Substitutions in a minibinder against ATG12

The binder covers a surface of the Aspergillus ubiquitin-like protein ATG12 where a strand lies beside a helix. Aromatic side chains and lysines occupy one part of it, and small polar residues another.

Target sequence: MDSPSPQGPSAQNSPKPDQAKLAHRPANLTVRFQPLPSAPILKNRVFKISASQKFETVVKFLRKKLDCKESDSVFCYVNSVFAPGLDEGVGGLWRCFKTDEQLIVAYSMTPAFG

Starting binder, 77 residues: PSFSAAELRSHIAFLERMEREEPEKAAAARRIREALEEAIRTGDLSKAIRQVKRELEKQEHDIDFFNLLLALKEMAQ

Here is the predicted structure of the unmutated complex.
Amino acid sequence: MDSPSPQGPSAQNSPKPDQAKLAHRPANLTVRFQPLPSAPILKNRVFKISASQKFETVVKFLRKKLDCKESDSVFCYVNSVFAPGLDEGVGGLWRCFKTDEQLIVAYSMTPAFG
Amino acid sequence: PSFSAAELRSHIAFLERMEREEPEKAAAARRIREALEEAIRTGDLSKAIRQVKRELEKQEHDIDFFNLLLALKEMAQ
Repeated sequence: MDSPSPQGPSAQNSPKPDQAKLAHRPANLTVRFQPLPSAPILKNRVFKISASQKFETVVKFLRKKLDCKESDSVFCYVNSVFAPGLDEGVGGLWRCFKTDEQLIVAYSMTPAFG
Repeated sequence: PSFSAAELRSHIAFLERMEREEPEKAAAARRIREALEEAIRTGDLSKAIRQVKRELEKQEHDIDFFNLLLALKEMAQ
């Protein structure tokens, strides 16, 4: 509750409880990229992203940072071996798989675990 | 100028959500949103592209702004 006047549970037009539902998931999340062996190295590996984004946004960003051509393959994994679908929510992936408040995204130019 | 006002409006909506939900980015999101609204009026993306670049200089690690910059550059081609 960061408003100047607390809004109690009394019958006001603007109740305040919705923010408490998501107390542990920030709206802006930290992603850390981890190169798998032989993957290209990024100069900066830690980035911020809105929790409302889909995993596709993370993959598109990584491809641009690696200077990938359209024909290049990039494989991304969370939780060691899980390859998320492109339509999965970043907020959900972060909540399920975060480490030290970061979603670690391992990547390779070749399939690593399958 | 062959860019889509509808695509700009979808980016504007995303930035409005950021303004409400992400206090640390709200001022940056507002500045970019205002530049996109101007681009709709003028048909010129140049100022919006410069505004996103300025915000990235302050927060060079931000995926949302980086991907927005790429989208705007593609629209301006």

Every structure here is a prediction, and every binding outcome is inferred from those predictions, with nothing measured.

At the start, binder H61, I63 and D64 follow the target strand from F47 to S50, while binder F66, N67 and L70 face the target helix from T57 to K65. Binder F14, R17 and E22 cover the patch formed by target A27, N28, S50, S52 and Q53. Each mutant is made from the best design so far and compared with it, and its substitutions, all in the binder, are carried forward only where stated.

With I to Y at position 63 and D to E at position 64, is binding tightened or loosened? Greatly loosened, by the prediction. In the binder's fourth helix, I63 nestles among target F47, I49 and F61, while D64 hydrogen-bonds to target S50 and Q53. The mutant cannot be placed reliably, perhaps because larger side chains fit poorly here.

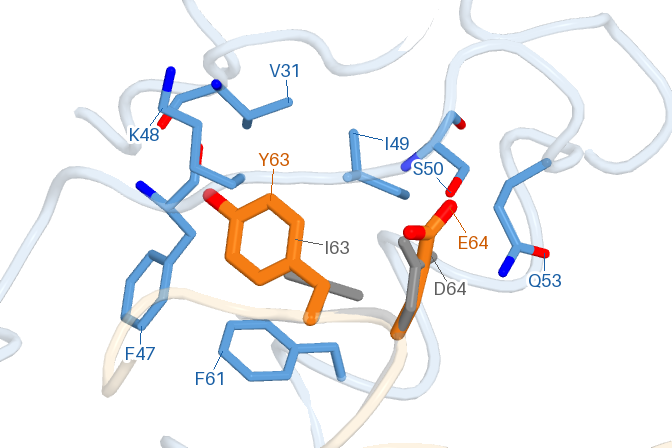
I to Y at position 63 and D to E at position 64, overlaid on the earlier pose near target F47, S50 and F61, with old side chains gray, new ones orange and target residues blue. Here and below, any dashes link polar atoms that lie close in one sampled model; the text counts only contacts that most of the models share.

What do H to I at position 61 and D to I at position 64 do to the interaction? They are predicted to loosen it sharply. Binder H61, in a loop, rests against target F47 and makes a backbone hydrogen bond with target K48. No dependable pose emerges, possibly because isoleucine cannot supply the side-chain hydrogen bonds of binder D64.

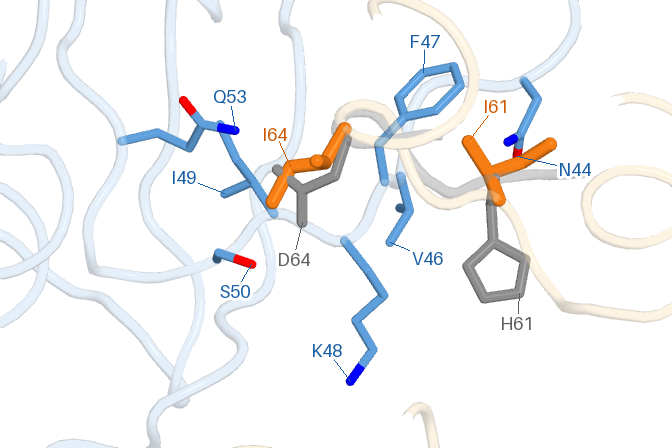
H to I at position 61 and D to I at position 64, overlaid near target F47, K48 and S50.

What consequence do R to K at position 17 and K to L at position 25 have for binding? Predicted binding becomes much weaker. Binder R17, in the first helix, leans on target S52, and loop residue K25 grazes target N28 and S50. Neither replacement keeps a lasting contact, and the binder sits differently.

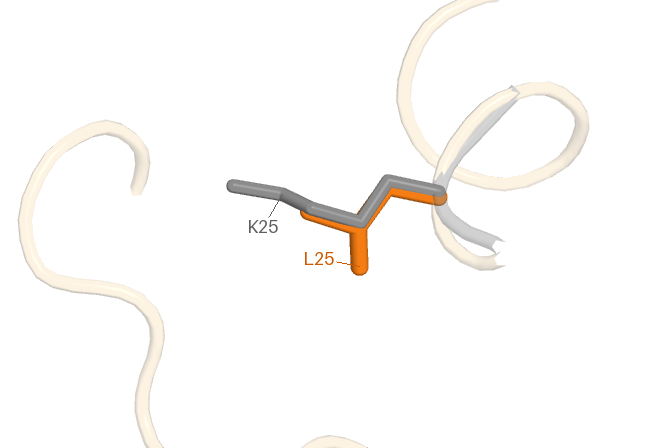
K to L at position 25, with the old binder overlaid on the new pose.

With E to K at positions 22 and 60, is binding tightened or loosened? Much loosened in the model, which finds no trustworthy placement. Binder loop residue E22 lies against target A27 and hydrogen-bonds to target N28 and S50, whereas binder E60 has no persistent contact. Lysine's side chain cannot accept hydrogen bonds, which may matter at position 22.

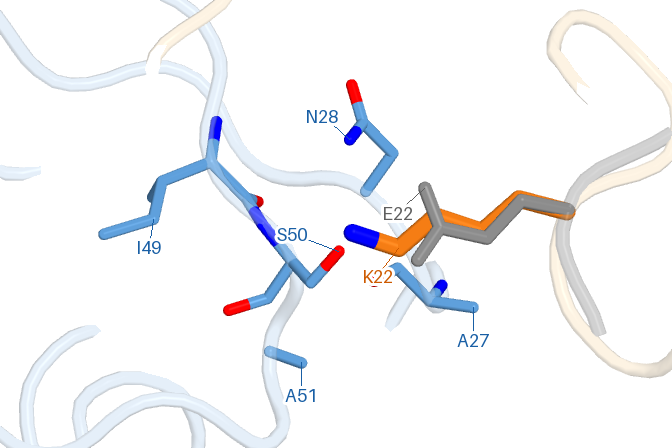
E to K at position 22, overlaid near target A27, N28 and S50.

What do F to T at position 14 and K to H at position 25 do to the interaction? They loosen the modelled interaction greatly. Binder F14, in the first helix, covers target S50 and Q53, but threonine only brushes the latter. Binder H25 settles against target N28, apparently too little to offset the lost ring.

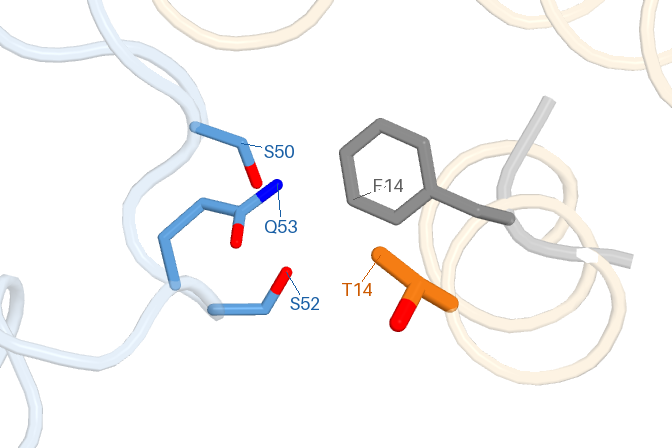
F to T at position 14, beside target S50, S52 and Q53.

What follows for binding from E to K at position 22 and K to R at position 25? It is computed to become far weaker, and the pose is uncertain. Lysine again replaces the glutamate that bonds to target N28 and S50. Since the accompanying substitution preserves charge, suspicion falls on position 22, though neither is tested alone.

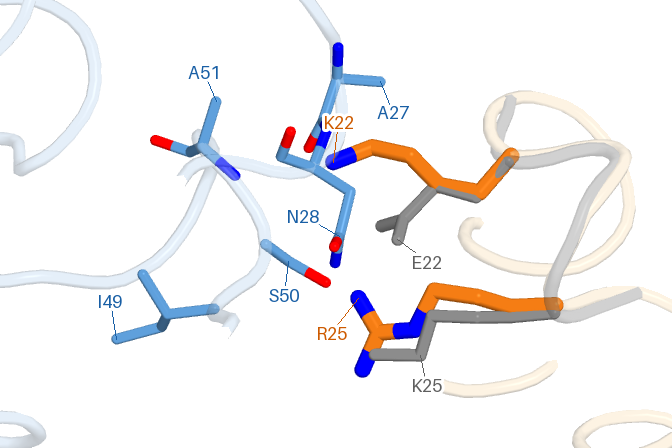
E to K at position 22 and K to R at position 25, overlaid near target N28 and S50.

With H to D at position 61 and N to H at position 67, is binding tightened or loosened? Tightened, according to the prediction. Binder D61 retains the contact with target F47 and the backbone bond to target K48. In the fourth helix, binder N67 reaches only target T57, whereas histidine lies against target T57, K60 and F61 and hydrogen-bonds to the backbones of T57 and F61. Binder I63 also gains packing against target K48. The ring's wider reach may help, as may an acidic residue near target lysines. Both substitutions are carried forward.

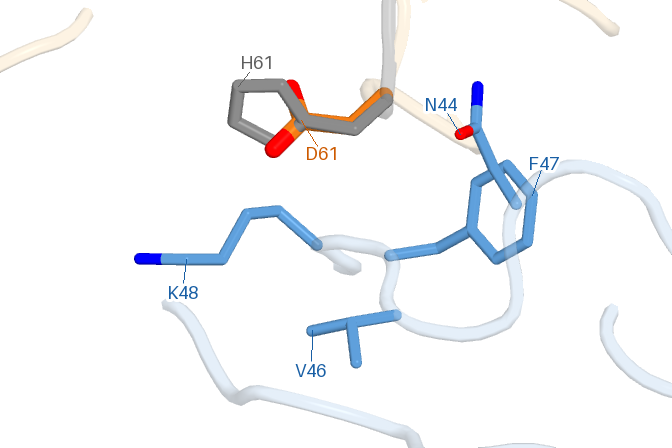
H to D at position 61, beside target V46, F47 and K48.

What do I to K at position 63 and H to D at position 67 do to the interaction? They are expected to loosen it severely, leaving no reliable pose. Lysine would bring a charge among nonpolar target F47, I49 and F61, where shedding its water is probably costly. Aspartate also removes the ring lying along the target helix.

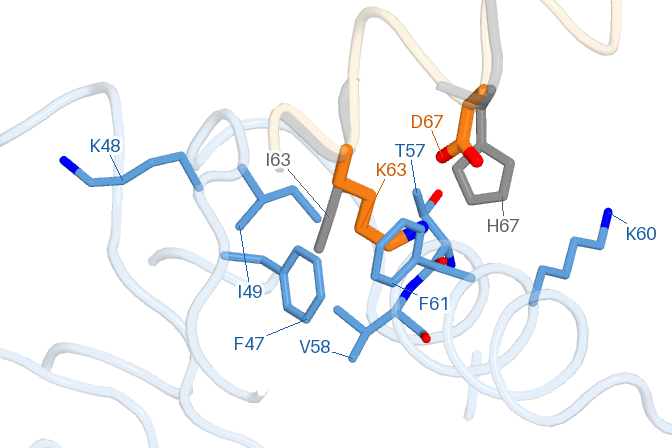
I to K at position 63 and H to D at position 67, overlaid near target I49, T57 and F61.

What consequence do E to L at position 21 and I to K at position 63 have? Modelled binding becomes far weaker, with no convincing placement. Binder E21, in the first helix, only skims target A27, so the likelier cause is again the charge replacing isoleucine in the hydrophobic cluster.

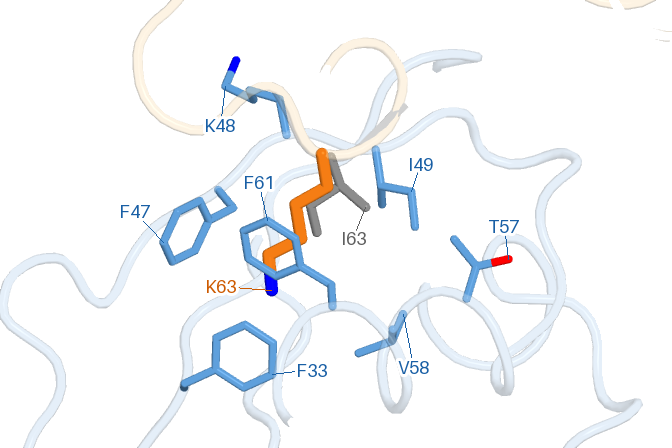
I to K at position 63, overlaid near target F47, I49 and F61.

With R to N at position 17 and K to Q at position 25, is binding tightened or loosened? Greatly loosened, the model suggests. Binder N17 loses hold of target S52, and binder Q25 keeps only a faint touch on target N28. Farther off, binder H67 loses its hydrogen bonds to the target helix and its contact with target K60, so the effect may spread across the interface.

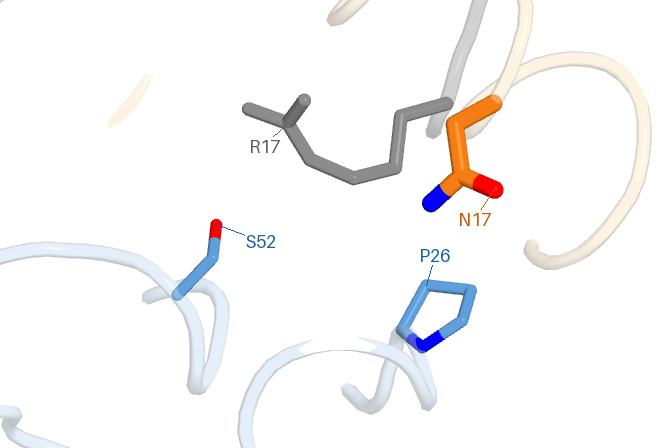
R to N at position 17, with target P26 and S52.

What do M to F at position 18 and E to D at position 21 do to the interaction? They loosen it greatly in the prediction. These first-helix positions merely graze target S50 and A27, respectively, before and after. The cost may be indirect: binder F14 leaves target Q53, and binder E22 trades its hydrogen bonds with target N28 and S50 for bonding to the N28 backbone.

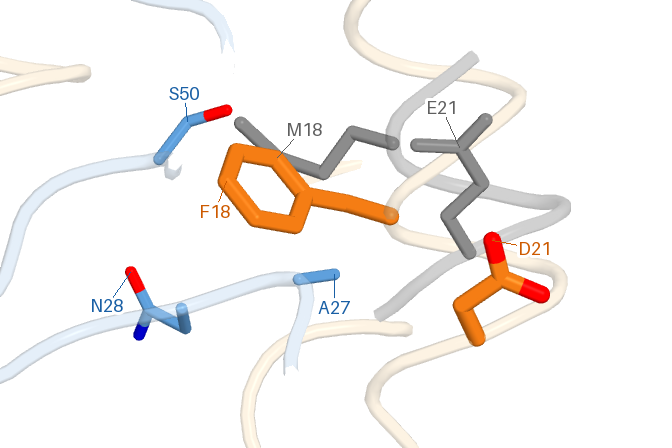
M to F at position 18 and E to D at position 21, near target A27, N28 and S50.

How does binding respond to F to S at position 14 and K to L at position 25? It is predicted to become much weaker. Serine gives up the contact with target Q53, and leucine the light touch on target N28 and S50. Binder H67 gains contact with target Q53, but the hydrogen bonds from binder E22 to target S50 and binder H67 to target T57 disappear. Again, a small residue seems a poor substitute for the ring.

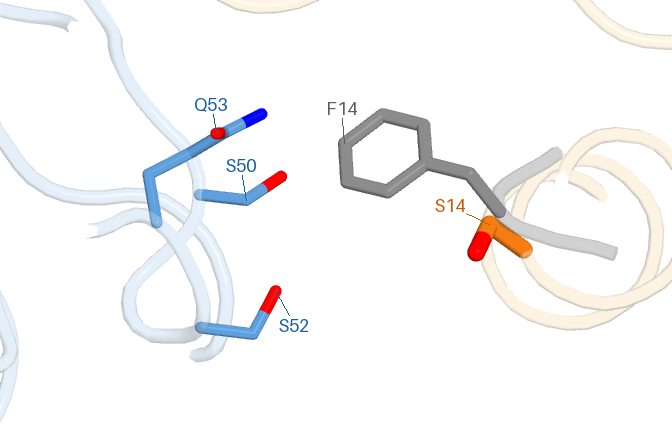
F to S at position 14, with target S50, S52 and Q53.

With E to Q at position 22 and L to Y at position 70, is binding tightened or loosened? Tightened, by the look of the model. Glutamine still lies against target A27 and N28 and bonds to target S50, while binder E24 takes over the hydrogen bond to target N28. Position 22 thus seems not to need a negative charge. In the fourth helix, tyrosine meets target K64 as leucine does, perhaps offering the lysine's long chain a broader face. Binder H67 loses its bonds to the target backbone and its contact with target K60, so these appear dispensable. Both substitutions are carried forward.

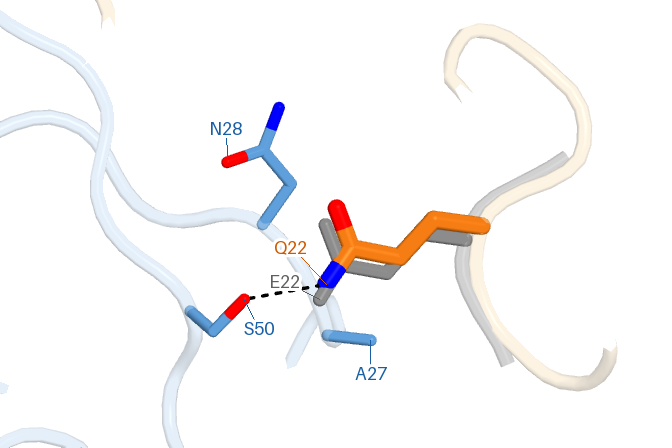
E to Q at position 22, beside target A27, N28 and S50.

What do M to G at position 18 and K to F at position 25 do to the interaction? They sharply loosen the computed interaction. Both positions lose their glancing contacts around target S50, and the hydrogen bond to target N28 passes from binder E24 to Q22. These small shifts explain little, though glycine may destabilize the first helix.

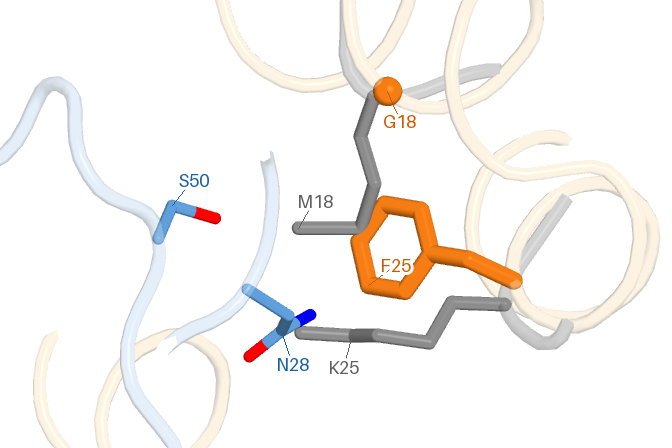
M to G at position 18 and K to F at position 25, with target N28 and S50.

What consequence do R to Y at position 17 and F to D at position 66 have? Predicted binding becomes weaker. Binder F66, in the fourth helix, spans target F61, K64 and K65. Aspartate forms a salt bridge with target K64 but no longer reaches K65, so charge pairing may not repay the lost aromatic surface. Position 17 also loses its slight touch on target S52, and binder F14 its contact with target Q53.

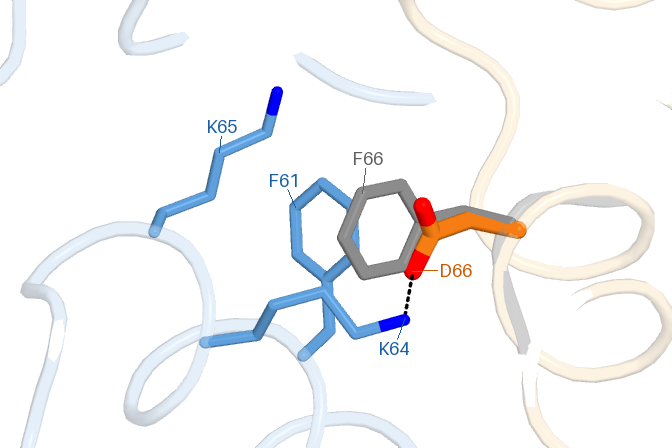
F to D at position 66, beside target F61, K64 and K65.

With I to D at position 63 and F to Y at position 66, is binding tightened or loosened? Severely loosened in the prediction, with no credible pose. Tyrosine preserves an aromatic ring, so the likelier culprit is aspartate, whose charge would face target F47, I49 and F61.

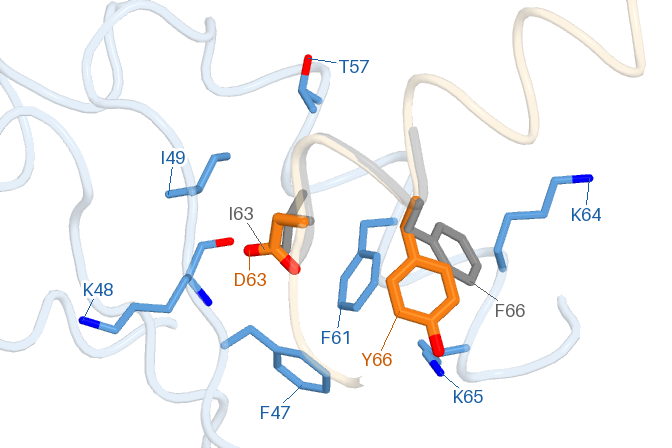
I to D at position 63 and F to Y at position 66, overlaid near target F47, F61 and K64.

What do F to W at position 14 and I to V at position 63 do to the interaction? They are expected to loosen it. Valine keeps all of isoleucine's target partners, though it may fill the space less fully. Tryptophan only skims target S52 and Q53, where phenylalanine covers S50 and Q53, suggesting that bulk alone is insufficient.

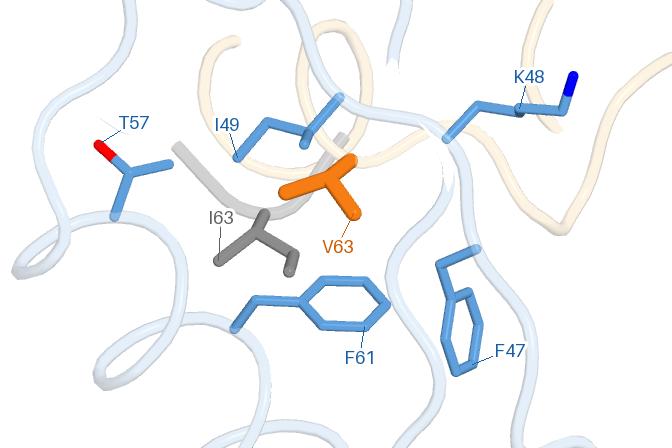
I to V at position 63, among target F47, I49 and F61.

What follows for binding from F to D at position 14 and D to E at position 61? It becomes far weaker in the model. Binder E61 keeps the strand contacts and adds a salt bridge to target K65, and binder H67 regains contacts on the target helix. However, binder D14 leaves target S50 and Q53, and binder D64 slips off target I49, losses that may outweigh the gains.

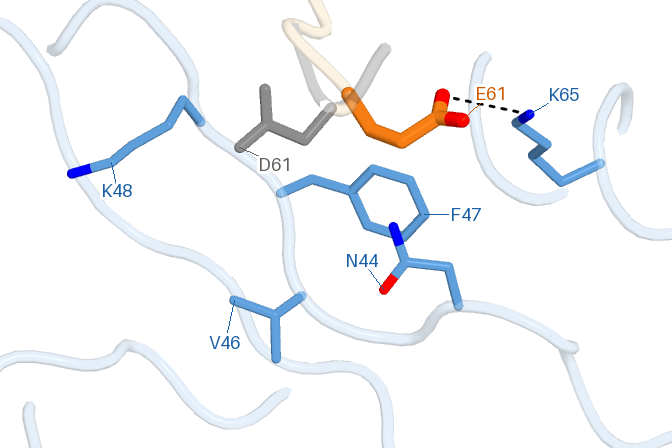
D to E at position 61, near target F47, K48 and K65.

With R to F at position 17 and D to I at position 62, is binding tightened or loosened? Greatly loosened, as computed, with no reliable placement. Binder R17 and loop residue D62 only brush target S52 and K48, respectively, so their contacts do not explain so large a loss.

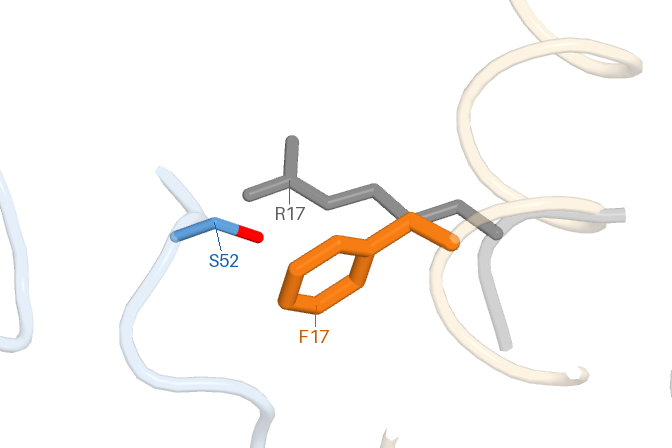
R to F at position 17, overlaid near target S52.

The best design overall combines E to Q at position 22, H to D at position 61, N to H at position 67 and L to Y at position 70. It is predicted to bind far better than the start, with a confidently modelled interface.

Final sequence: PSFSAAELRSHIAFLERMEREQPEKAAAARRIREALEEAIRTGDLSKAIRQVKRELEKQEDDIDFFHLLYALKEMAQ

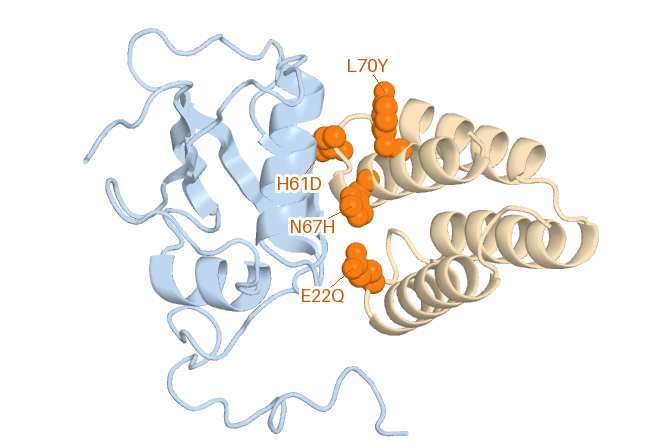
The final complex, with the target pale blue, the binder pale orange and side chains that differ from the start as orange spheres.

The predictions favor a binder that bonds to the backbone of target K48 through positions 61 and 63, with isoleucine at 63 among target F47, I49 and F61, and aspartate at 64 bonding to target S50 and Q53. Along the target helix they favor rings: phenylalanine at 66, histidine at 67 and tyrosine at 70. Aspartate suits position 61, while the polar patch is best served by phenylalanine at 14, glutamine at 22 and glutamate at 24. Because substitutions come in pairs, each individual preference remains an inference.

The predictions disfavor either charge at position 63, lysine at 22 and small polar residues at 14, and a new salt bridge is no guarantee of improvement. They also counsel care at binder R17, M18, E21, K25 and D62, which touch the target only modestly, yet whose replacement always accompanies weaker modelled binding.